# Mutating a helical minibinder against Desulfovibrio HPr

A methionine, flanked by a serine and a leucine, stands at the start of a helix in the target, an HPr family phosphocarrier protein from Desulfovibrio. An 89-residue minibinder was modelled against this patch and the surface around it.

Target: MEVKIEETPRGMAAKIGLNLRQGLHARPAARLAQLAQTYSADILIVTETGEVDAKSMLDILSLAPQGNAELLLLAHGADAREALHGLSHFLLNLQD

Starting binder: MTIDEIIEEFPPEQREILRAFRFWEERRKQYKSTREAEEYEENGGEPPEGPISLEEKLELNKKKIELADKKPDLIDEFAEKYRELLKKQ

Folding the sequences together gives this model.
Amino acid sequence: MEVKIEETPRGMAAKIGLNLRQGLHARPAARLAQLAQTYSADILIVTETGEVDAKSMLDILSLAPQGNAELLLLAHGADAREALHGLSHFLLNLQD
Amino acid sequence: MTIDEIIEEFPPEQREILRAFRFWEERRKQYKSTREAEEYEENGGEPPEGPISLEEKLELNKKKIELADKKPDLIDEFAEKYRELLKKQ
């Protein structure tokens, strides 16, 4: 699915469907957090169970999204659009 | 139950690894803004460490990637116990 990035009152937003059997476990979580930290924007990962800082590996792991979960990425800051593109591309290209 | 108590549930050889991981995550979160650092100084207390530099963030991430690659099961098991702790609070 192509990523649609939209402006919203909460900032830039993108919806991503995961296609992972194990979800965001240690290896992908570490890499997701690392990538998120290269952007200056504040970035949230939102699921039906909660919201966490995309830059925190432990917070990502605490969310424990299922492998087919739909994630909402929210970004706020000067490079928010670039951040959503990068994170979405990373998440869509994950394989396990 | 606290994070330190969760770490104590692991075999002794794994505890040092988990303490390092916990420290890296806490170091990253300390002082999310200069506003927080200024508030500590205004109160006359001994401030905790300030915001980390980009160089420090990159080094911490390198360590976390290496740990996740070498011991993913350890990290995933710790995260599961941490999630259970959060549910109780």

In the starting model, binder helix 2 lay across target S56, M57 and L58. Helix 4 followed the target helix that runs from A26 past Q37, and helix 5 reached target A26, L61 and S62. All structures were predicted, and each outcome came from comparing computed interfaces, with nothing measured. Every round mutated the incumbent, the best design up to that point.

## Round 1: E25→Y

Binder E25, on helix 2, hydrogen-bonded to target S56 and the backbone of M57 and L58, and rested against the latter pair. Tyrosine was strongly disfavored by the calculation. It only grazed target L58, and the binder shifted. A carboxylate suits the exposed amides at the start of a helix, a role the bulky phenol probably could not fill.

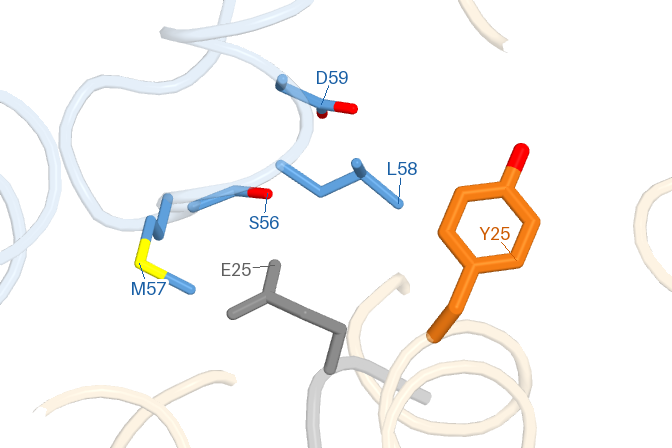
E25→Y, with the old side chain in gray, the new one in orange, and target S56, M57, L58 and D59 in blue. The close-ups each come from a single predicted structure, whose polar contacts are dashed; the discussion ignores those that don't recur across predictions.

## Round 2: R28→E, A68→D, A79→I

Binder R28 formed a salt bridge with target D53, bonded to the K55 backbone and leaned on Q37, K55 and S56. Binder A68 and A79 touched target A26 and L61, respectively. The variant scored far below the incumbent and could not be placed reliably. Repulsion between the new glutamate and target D53 is plausible, but so is crowding at either alanine site.

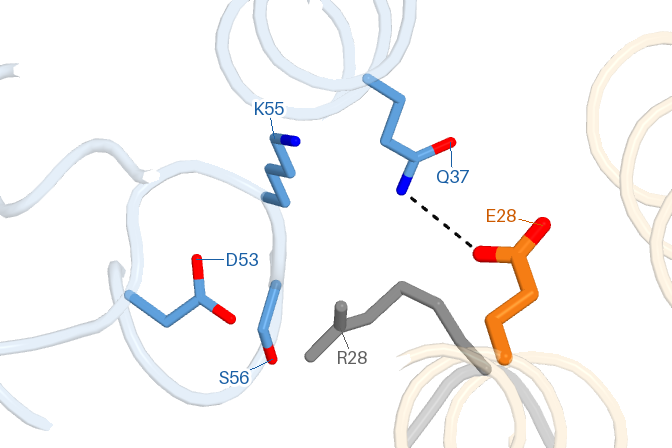
R28→E beside target Q37, D53, K55 and S56.

## Round 3: P12→E, K57→Y, Y82→R

Binder P12 had no lasting contact, K57 brushed target Q37, and Y82 lay against target L58 and S62. Predicted binding was essentially unchanged, so the incumbent stayed. The new tyrosine hydrogen-bonded to target Q37, while the arginine retained only target L58. Gains and losses may have cancelled.

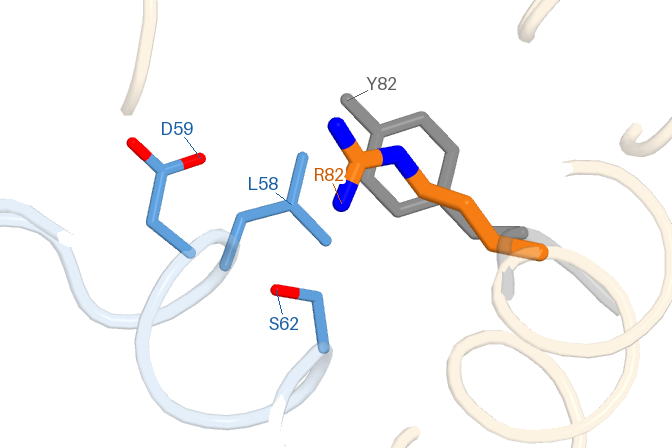
Y82→R with target L58, D59 and S62.

## Round 4: N61→A

On helix 4, binder N61 touched target Q34 and hydrogen-bonded to Q37. Alanine scored about level with the incumbent and was not adopted. It kept the Q34 contact without the hydrogen bond, which suggests that bond contributed little.

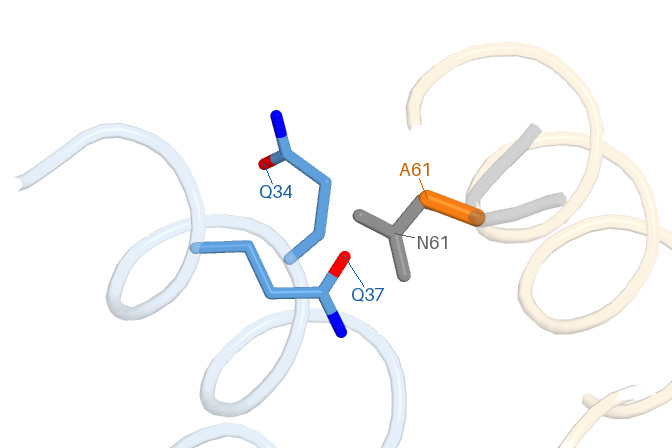
N61→A next to target Q34 and Q37.

## Round 5: K57→R, D69→P, I75→M

Binder K57 skimmed target Q37, and I75 touched target A26. Binder D69 formed salt bridges with target R27 and R31, and its backbone also bonded to R27. The modelled interface deteriorated. In a different pose, the new arginine paired with target D42 and D53, the methionine met target M57, and the proline had no stable partner. Losing the aspartate's charge pairing is a likely cause, though it was not tested alone.

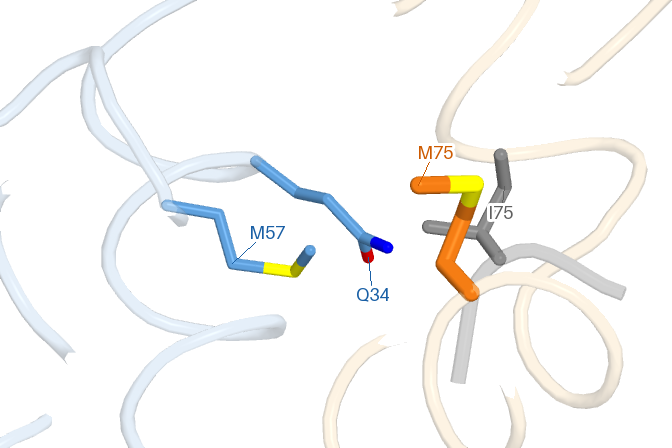
I75→M near target Q34 and M57, with the old binder superposed on the new pose.

## Round 6: F21→I

The ring of binder F21, on helix 2, covered target M57 and L58. Predicted binding was weaker with isoleucine. It reached only L58, and binder E25 lost its bond to that residue's backbone. The shorter, branched side chain seemed unable to span the hydrophobic patch.

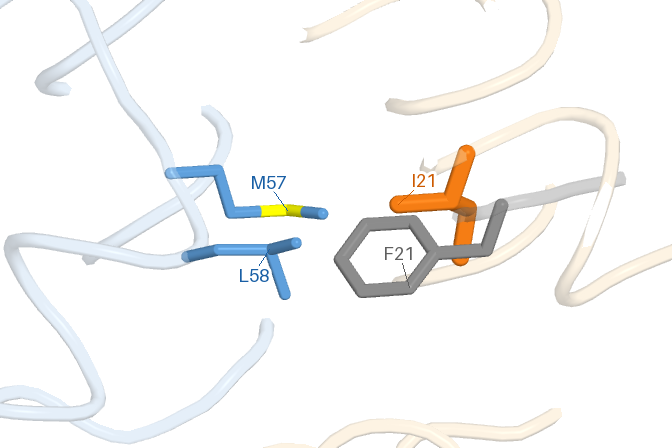
F21→I with target M57 and L58.

## Round 7: K71→Q

Binder K71 sat in the loop before helix 5, without persistent target contact. The calculation was indifferent to glutamine, and lysine was retained. Glutamine found no partner either, as expected for a position outside the interface.

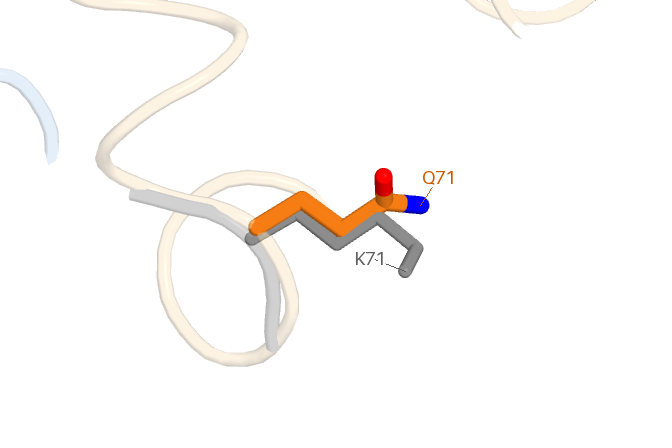
K71→Q, with no target residue near enough to draw.

## Round 8: K57→S

Binder K57, on helix 4, made only glancing contact with target Q37. Serine was computed to be roughly neutral and was not kept. It hydrogen-bonded to Q37, but such a bond may gain little over bonding to water.

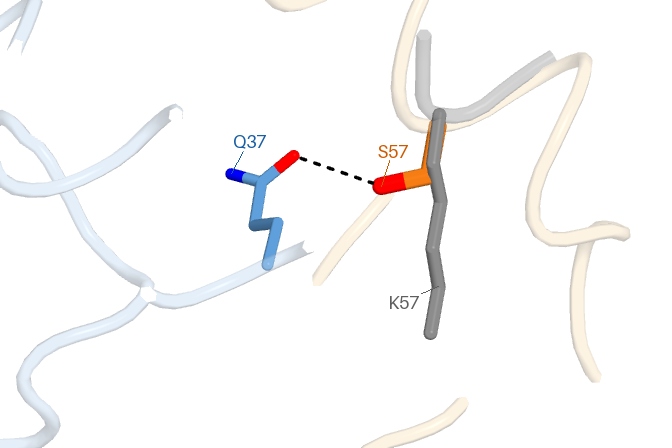
K57→S beside target Q37.

## Round 9: E41→A

Binder E41, on helix 3, had no regular partner on the target. Alanine left predicted binding about where it was, and the incumbent stood. It made no contact either, so this charge appeared unimportant to the interface.

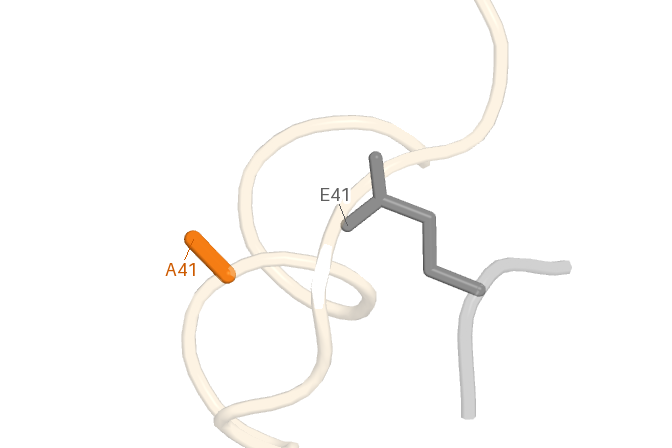
E41→A, with the old binder superposed on the new pose and no target residue within drawing range.

## Round 10: K57→A

This mutation again replaced the binder lysine that brushed target Q37. Alanine was favored by the calculation, and the variant became the incumbent.

Binder A57 nestled against target Q37, which exchanged its hydrogen bond with binder N61 for one with R28. On helix 3, binder T34 gained bonds to the target S40 backbone and, through its own backbone, to target D42. A small nonpolar side chain may have let the surfaces settle together. Size alone would not explain it, since serine had brought no gain.

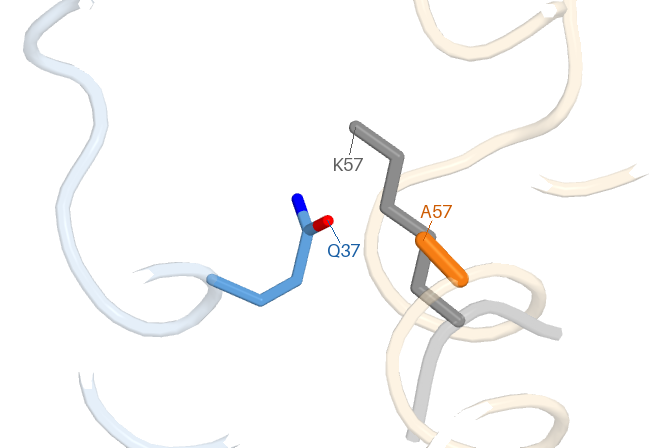
K57→A beside target Q37.

## Round 11: K64→N

Binder K64, on helix 4, lay along target M57. With asparagine, predicted binding was much weaker. The new side chain scarcely reached the methionine, and the recently gained bonds from binder R28 and T34 disappeared. Lysine's long hydrocarbon stem probably supplied packing that a short amide could not.

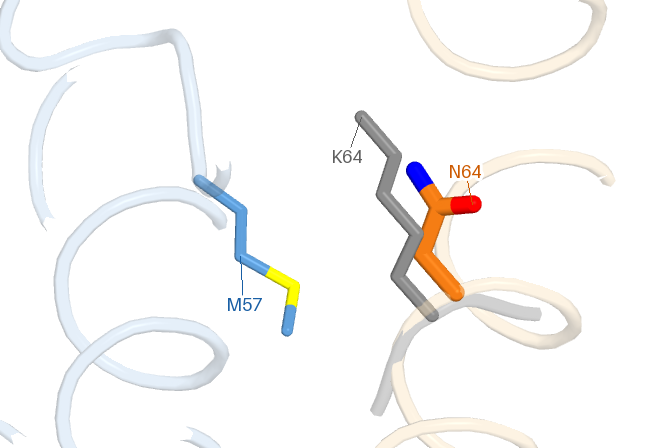
K64→N with target M57.

## Round 12: I6→L, E25→Y, T34→I

Binder I6 had no lasting contact, E25 bonded to target S56 and the L58 backbone, and T34 bonded to target S40 and D42. The combination scored far below the incumbent. The binder shifted, with neither the leucine nor the tyrosine engaging the target, and the isoleucine formed a main-chain bond with target Q37. Given round 1, E25→Y could account for much of the loss.

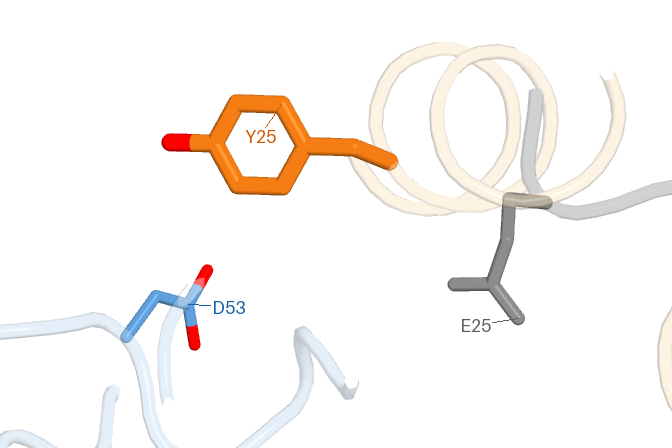
E25→Y and target D53, with the old binder overlaid on the new pose.

## Round 13: P72→I

Binder P72 rested on target R27 at the beginning of helix 5. The modelled interface deteriorated sharply. Isoleucine only skimmed target H25, A26 and R27, and the distant backbone bonds from binder T34 and R35 to target D42 were lost. Proline's compact, rigid ring may have helped seat the whole binder.

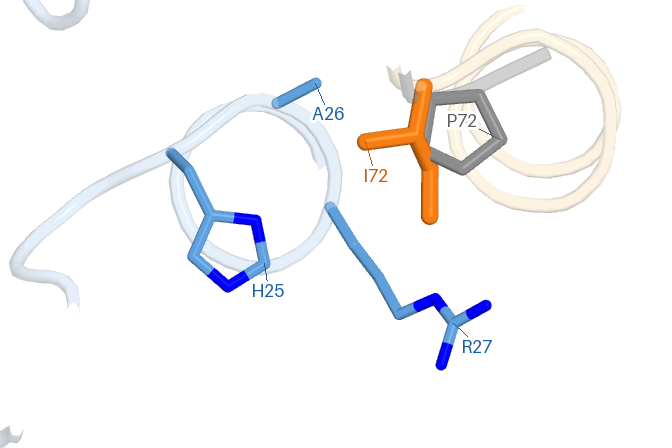
P72→I among target H25, A26 and R27.

## Round 14: F21→Q

Binder F21 still spanned target M57 and L58. Glutamine was computed to be highly unfavorable. It touched only L58, the pose moved, and binder E25 lost its bonds to target S56 and the L58 backbone. Together with round 6, this suggests that the ring both covered the patch and steadied the neighboring glutamate.

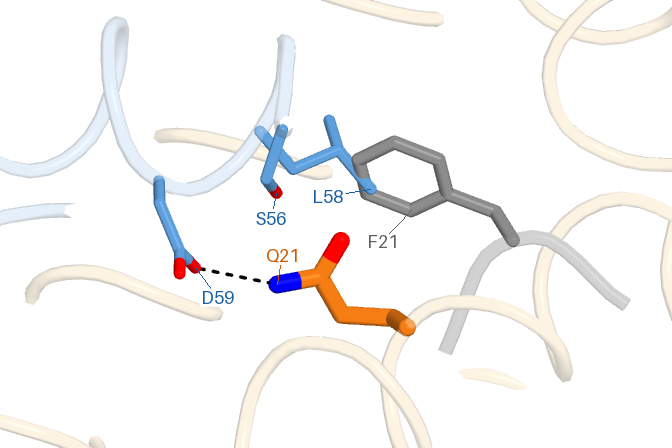
F21→Q near target S56, L58 and D59, with the old binder overlaid on the new pose.

## Round 15: E25→L, L54→T, L58→N

Binder E25 bonded to target S56 and the target L58 backbone. On helix 4, binder L54 touched target Q37, and the binder's own L58 touched target Q37 and T38. Predicted binding became far weaker.

The new leucine met target L58 but could not make side-chain hydrogen bonds. The threonine and asparagine lost contact, and binder R28 lost its salt bridge to target D53. Lost polar anchoring and lost packing may both have contributed.

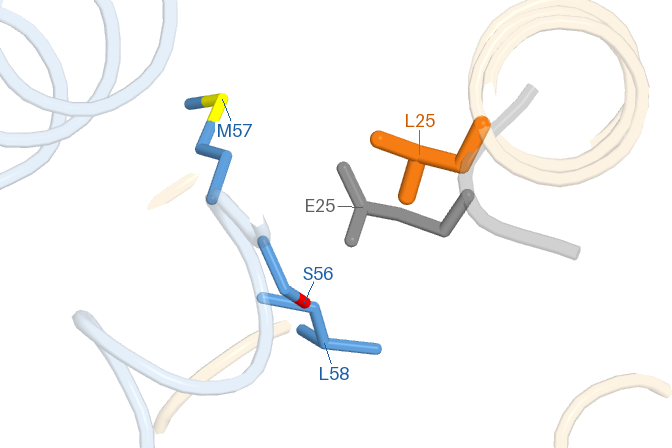
E25→L with target S56, M57 and L58.

## Round 16: R28→W, N61→T, K64→R

Binder R28 paired with target D53 and bonded to Q37 and the K55 backbone. Binder N61 bonded to target Q34, and K64 lay on target M57. This variant was disfavored by the calculation.

Tryptophan leaned on target Q37, while threonine and arginine kept their predecessors' packing and also bonded to Q37. The missing D53 salt bridge and the loss of helix 3's bonds to target S40 and D42 may have outweighed those additions, though no single mutation can be blamed.

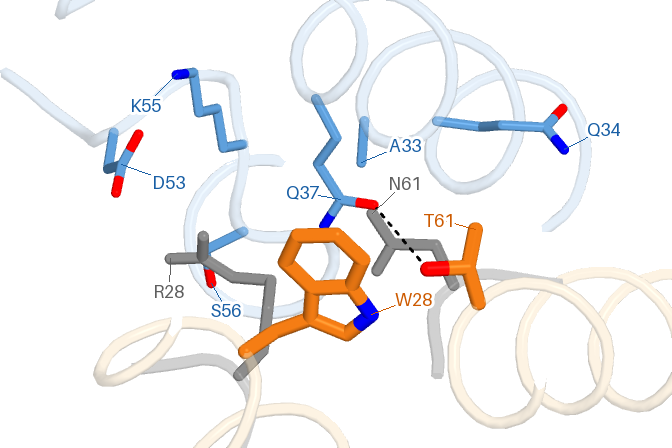
R28→W and N61→T with target residues including Q34, Q37, D53 and K55.

## Round 17: N61→A, I65→V, I75→L

Binder N61 touched and bonded to target Q34, I65 sat among target A30, R31 and Q34, and I75 met target A26. The variant scored above the incumbent and replaced it, carrying all three mutations forward.

Each new side chain kept the same packing partners, and some contacts elsewhere lapsed, including the bond from binder R28 to target Q37. The contacts therefore do not explain the gain. N61→A had been neutral alone, but that was before K57→A, so the credit belongs to the set.

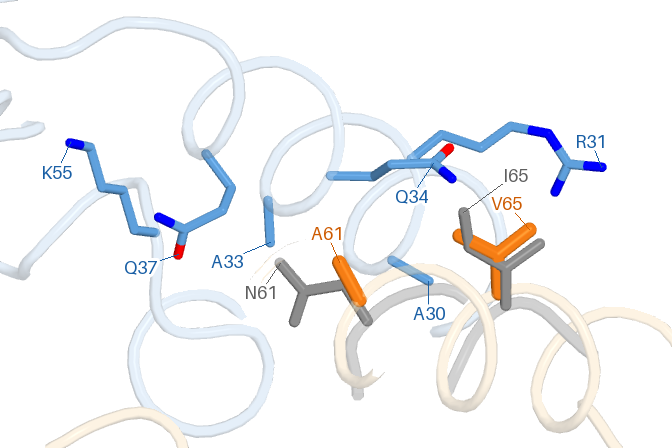
I65→V and N61→A with target residues including A30, R31, Q34 and Q37.

## Round 18: E25→Y, R35→K, D76→N

Binder E25 held target S56 and the L58 backbone. Binder R35 touched target H76 and bonded through its backbone to target D42, while binder D76 bonded to the target A26 backbone. The calculation strongly disfavored the variant and gave no dependable pose. The tyrosine is the leading suspect, but the other mutations were not separated from it.

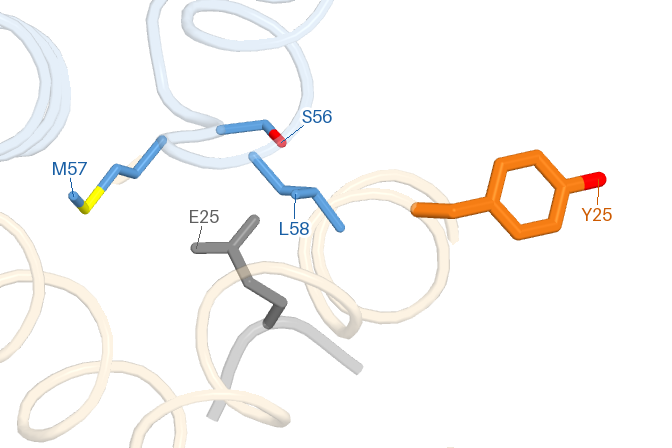
E25→Y with target S56, M57 and L58, the variant superposed on the earlier design's pose.

## Round 19: E25→Y, T34→I, R35→K

Binder E25 had the same partners, while T34 and R35 tied helix 3 to target S40, D42 and H76. Predicted binding was much weaker, and the placement was too uncertain for contacts to be read. Every variant carrying E25→Y had fallen steeply, pointing to it as the likely common cause.

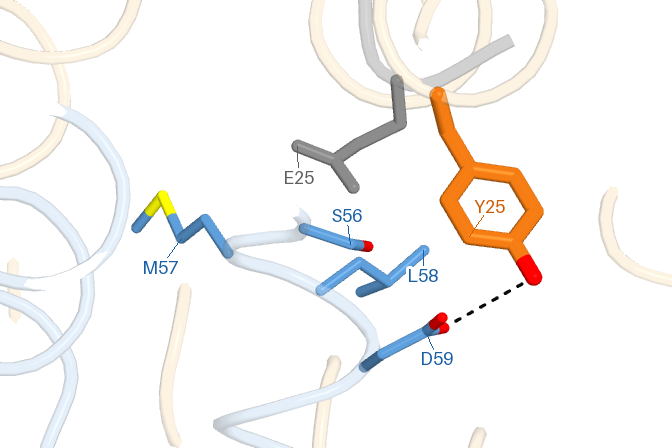
E25→Y alongside target S56, M57, L58 and D59.

## The resulting design

The best design came from round 17 and carried K57→A, N61→A, I65→V and I75→L. It scored far above the starting binder, and its interface was predicted with confidence.

Final binder: MTIDEIIEEFPPEQREILRAFRFWEERRKQYKSTREAEEYEENGGEPPEGPISLEEALELAKKKVELADKKPDLLDEFAEKYRELLKKQ

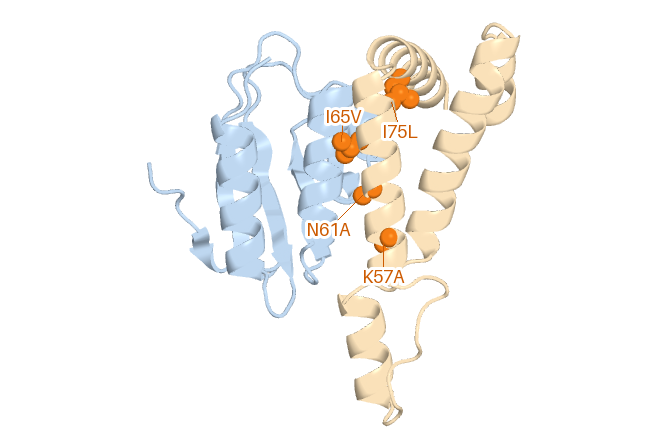
The final complex, with the target in pale blue, the binder in pale orange and side chains that differ from the start as orange spheres.

## What this target wants from a binder

The predictions favored a close chemical match around target S56, M57 and L58. On the binder, that meant glutamate at 25 to accept hydrogen bonds at the start of the target helix, an aromatic ring at 21 over the hydrophobic pair, and a long side chain such as lysine at 64 beside the methionine. Proline at binder position 72, against target R27, was also strongly preferred to isoleucine.

Charge pairing flanked this center, with binder R28 facing target D53 and binder D69 facing target R27 and R31, although the evidence for both came from combined mutations. Along the target helix bearing A30, Q34 and Q37, the calculation favored small nonpolar binder residues: alanine at 57 on its own, and alanine at 61 with valine at 65 in a set that also put leucine at 75 against target A26.

New hydrogen bonds to target Q37 did not reliably help, and mutations away from the interface at binder positions 41 and 71 changed little. The changes to avoid, by these predictions, were replacing the glutamate at 25 with a bulky or nonpolar residue, breaking the flanking charge pairs, and shortening the side chains that enclosed target M57.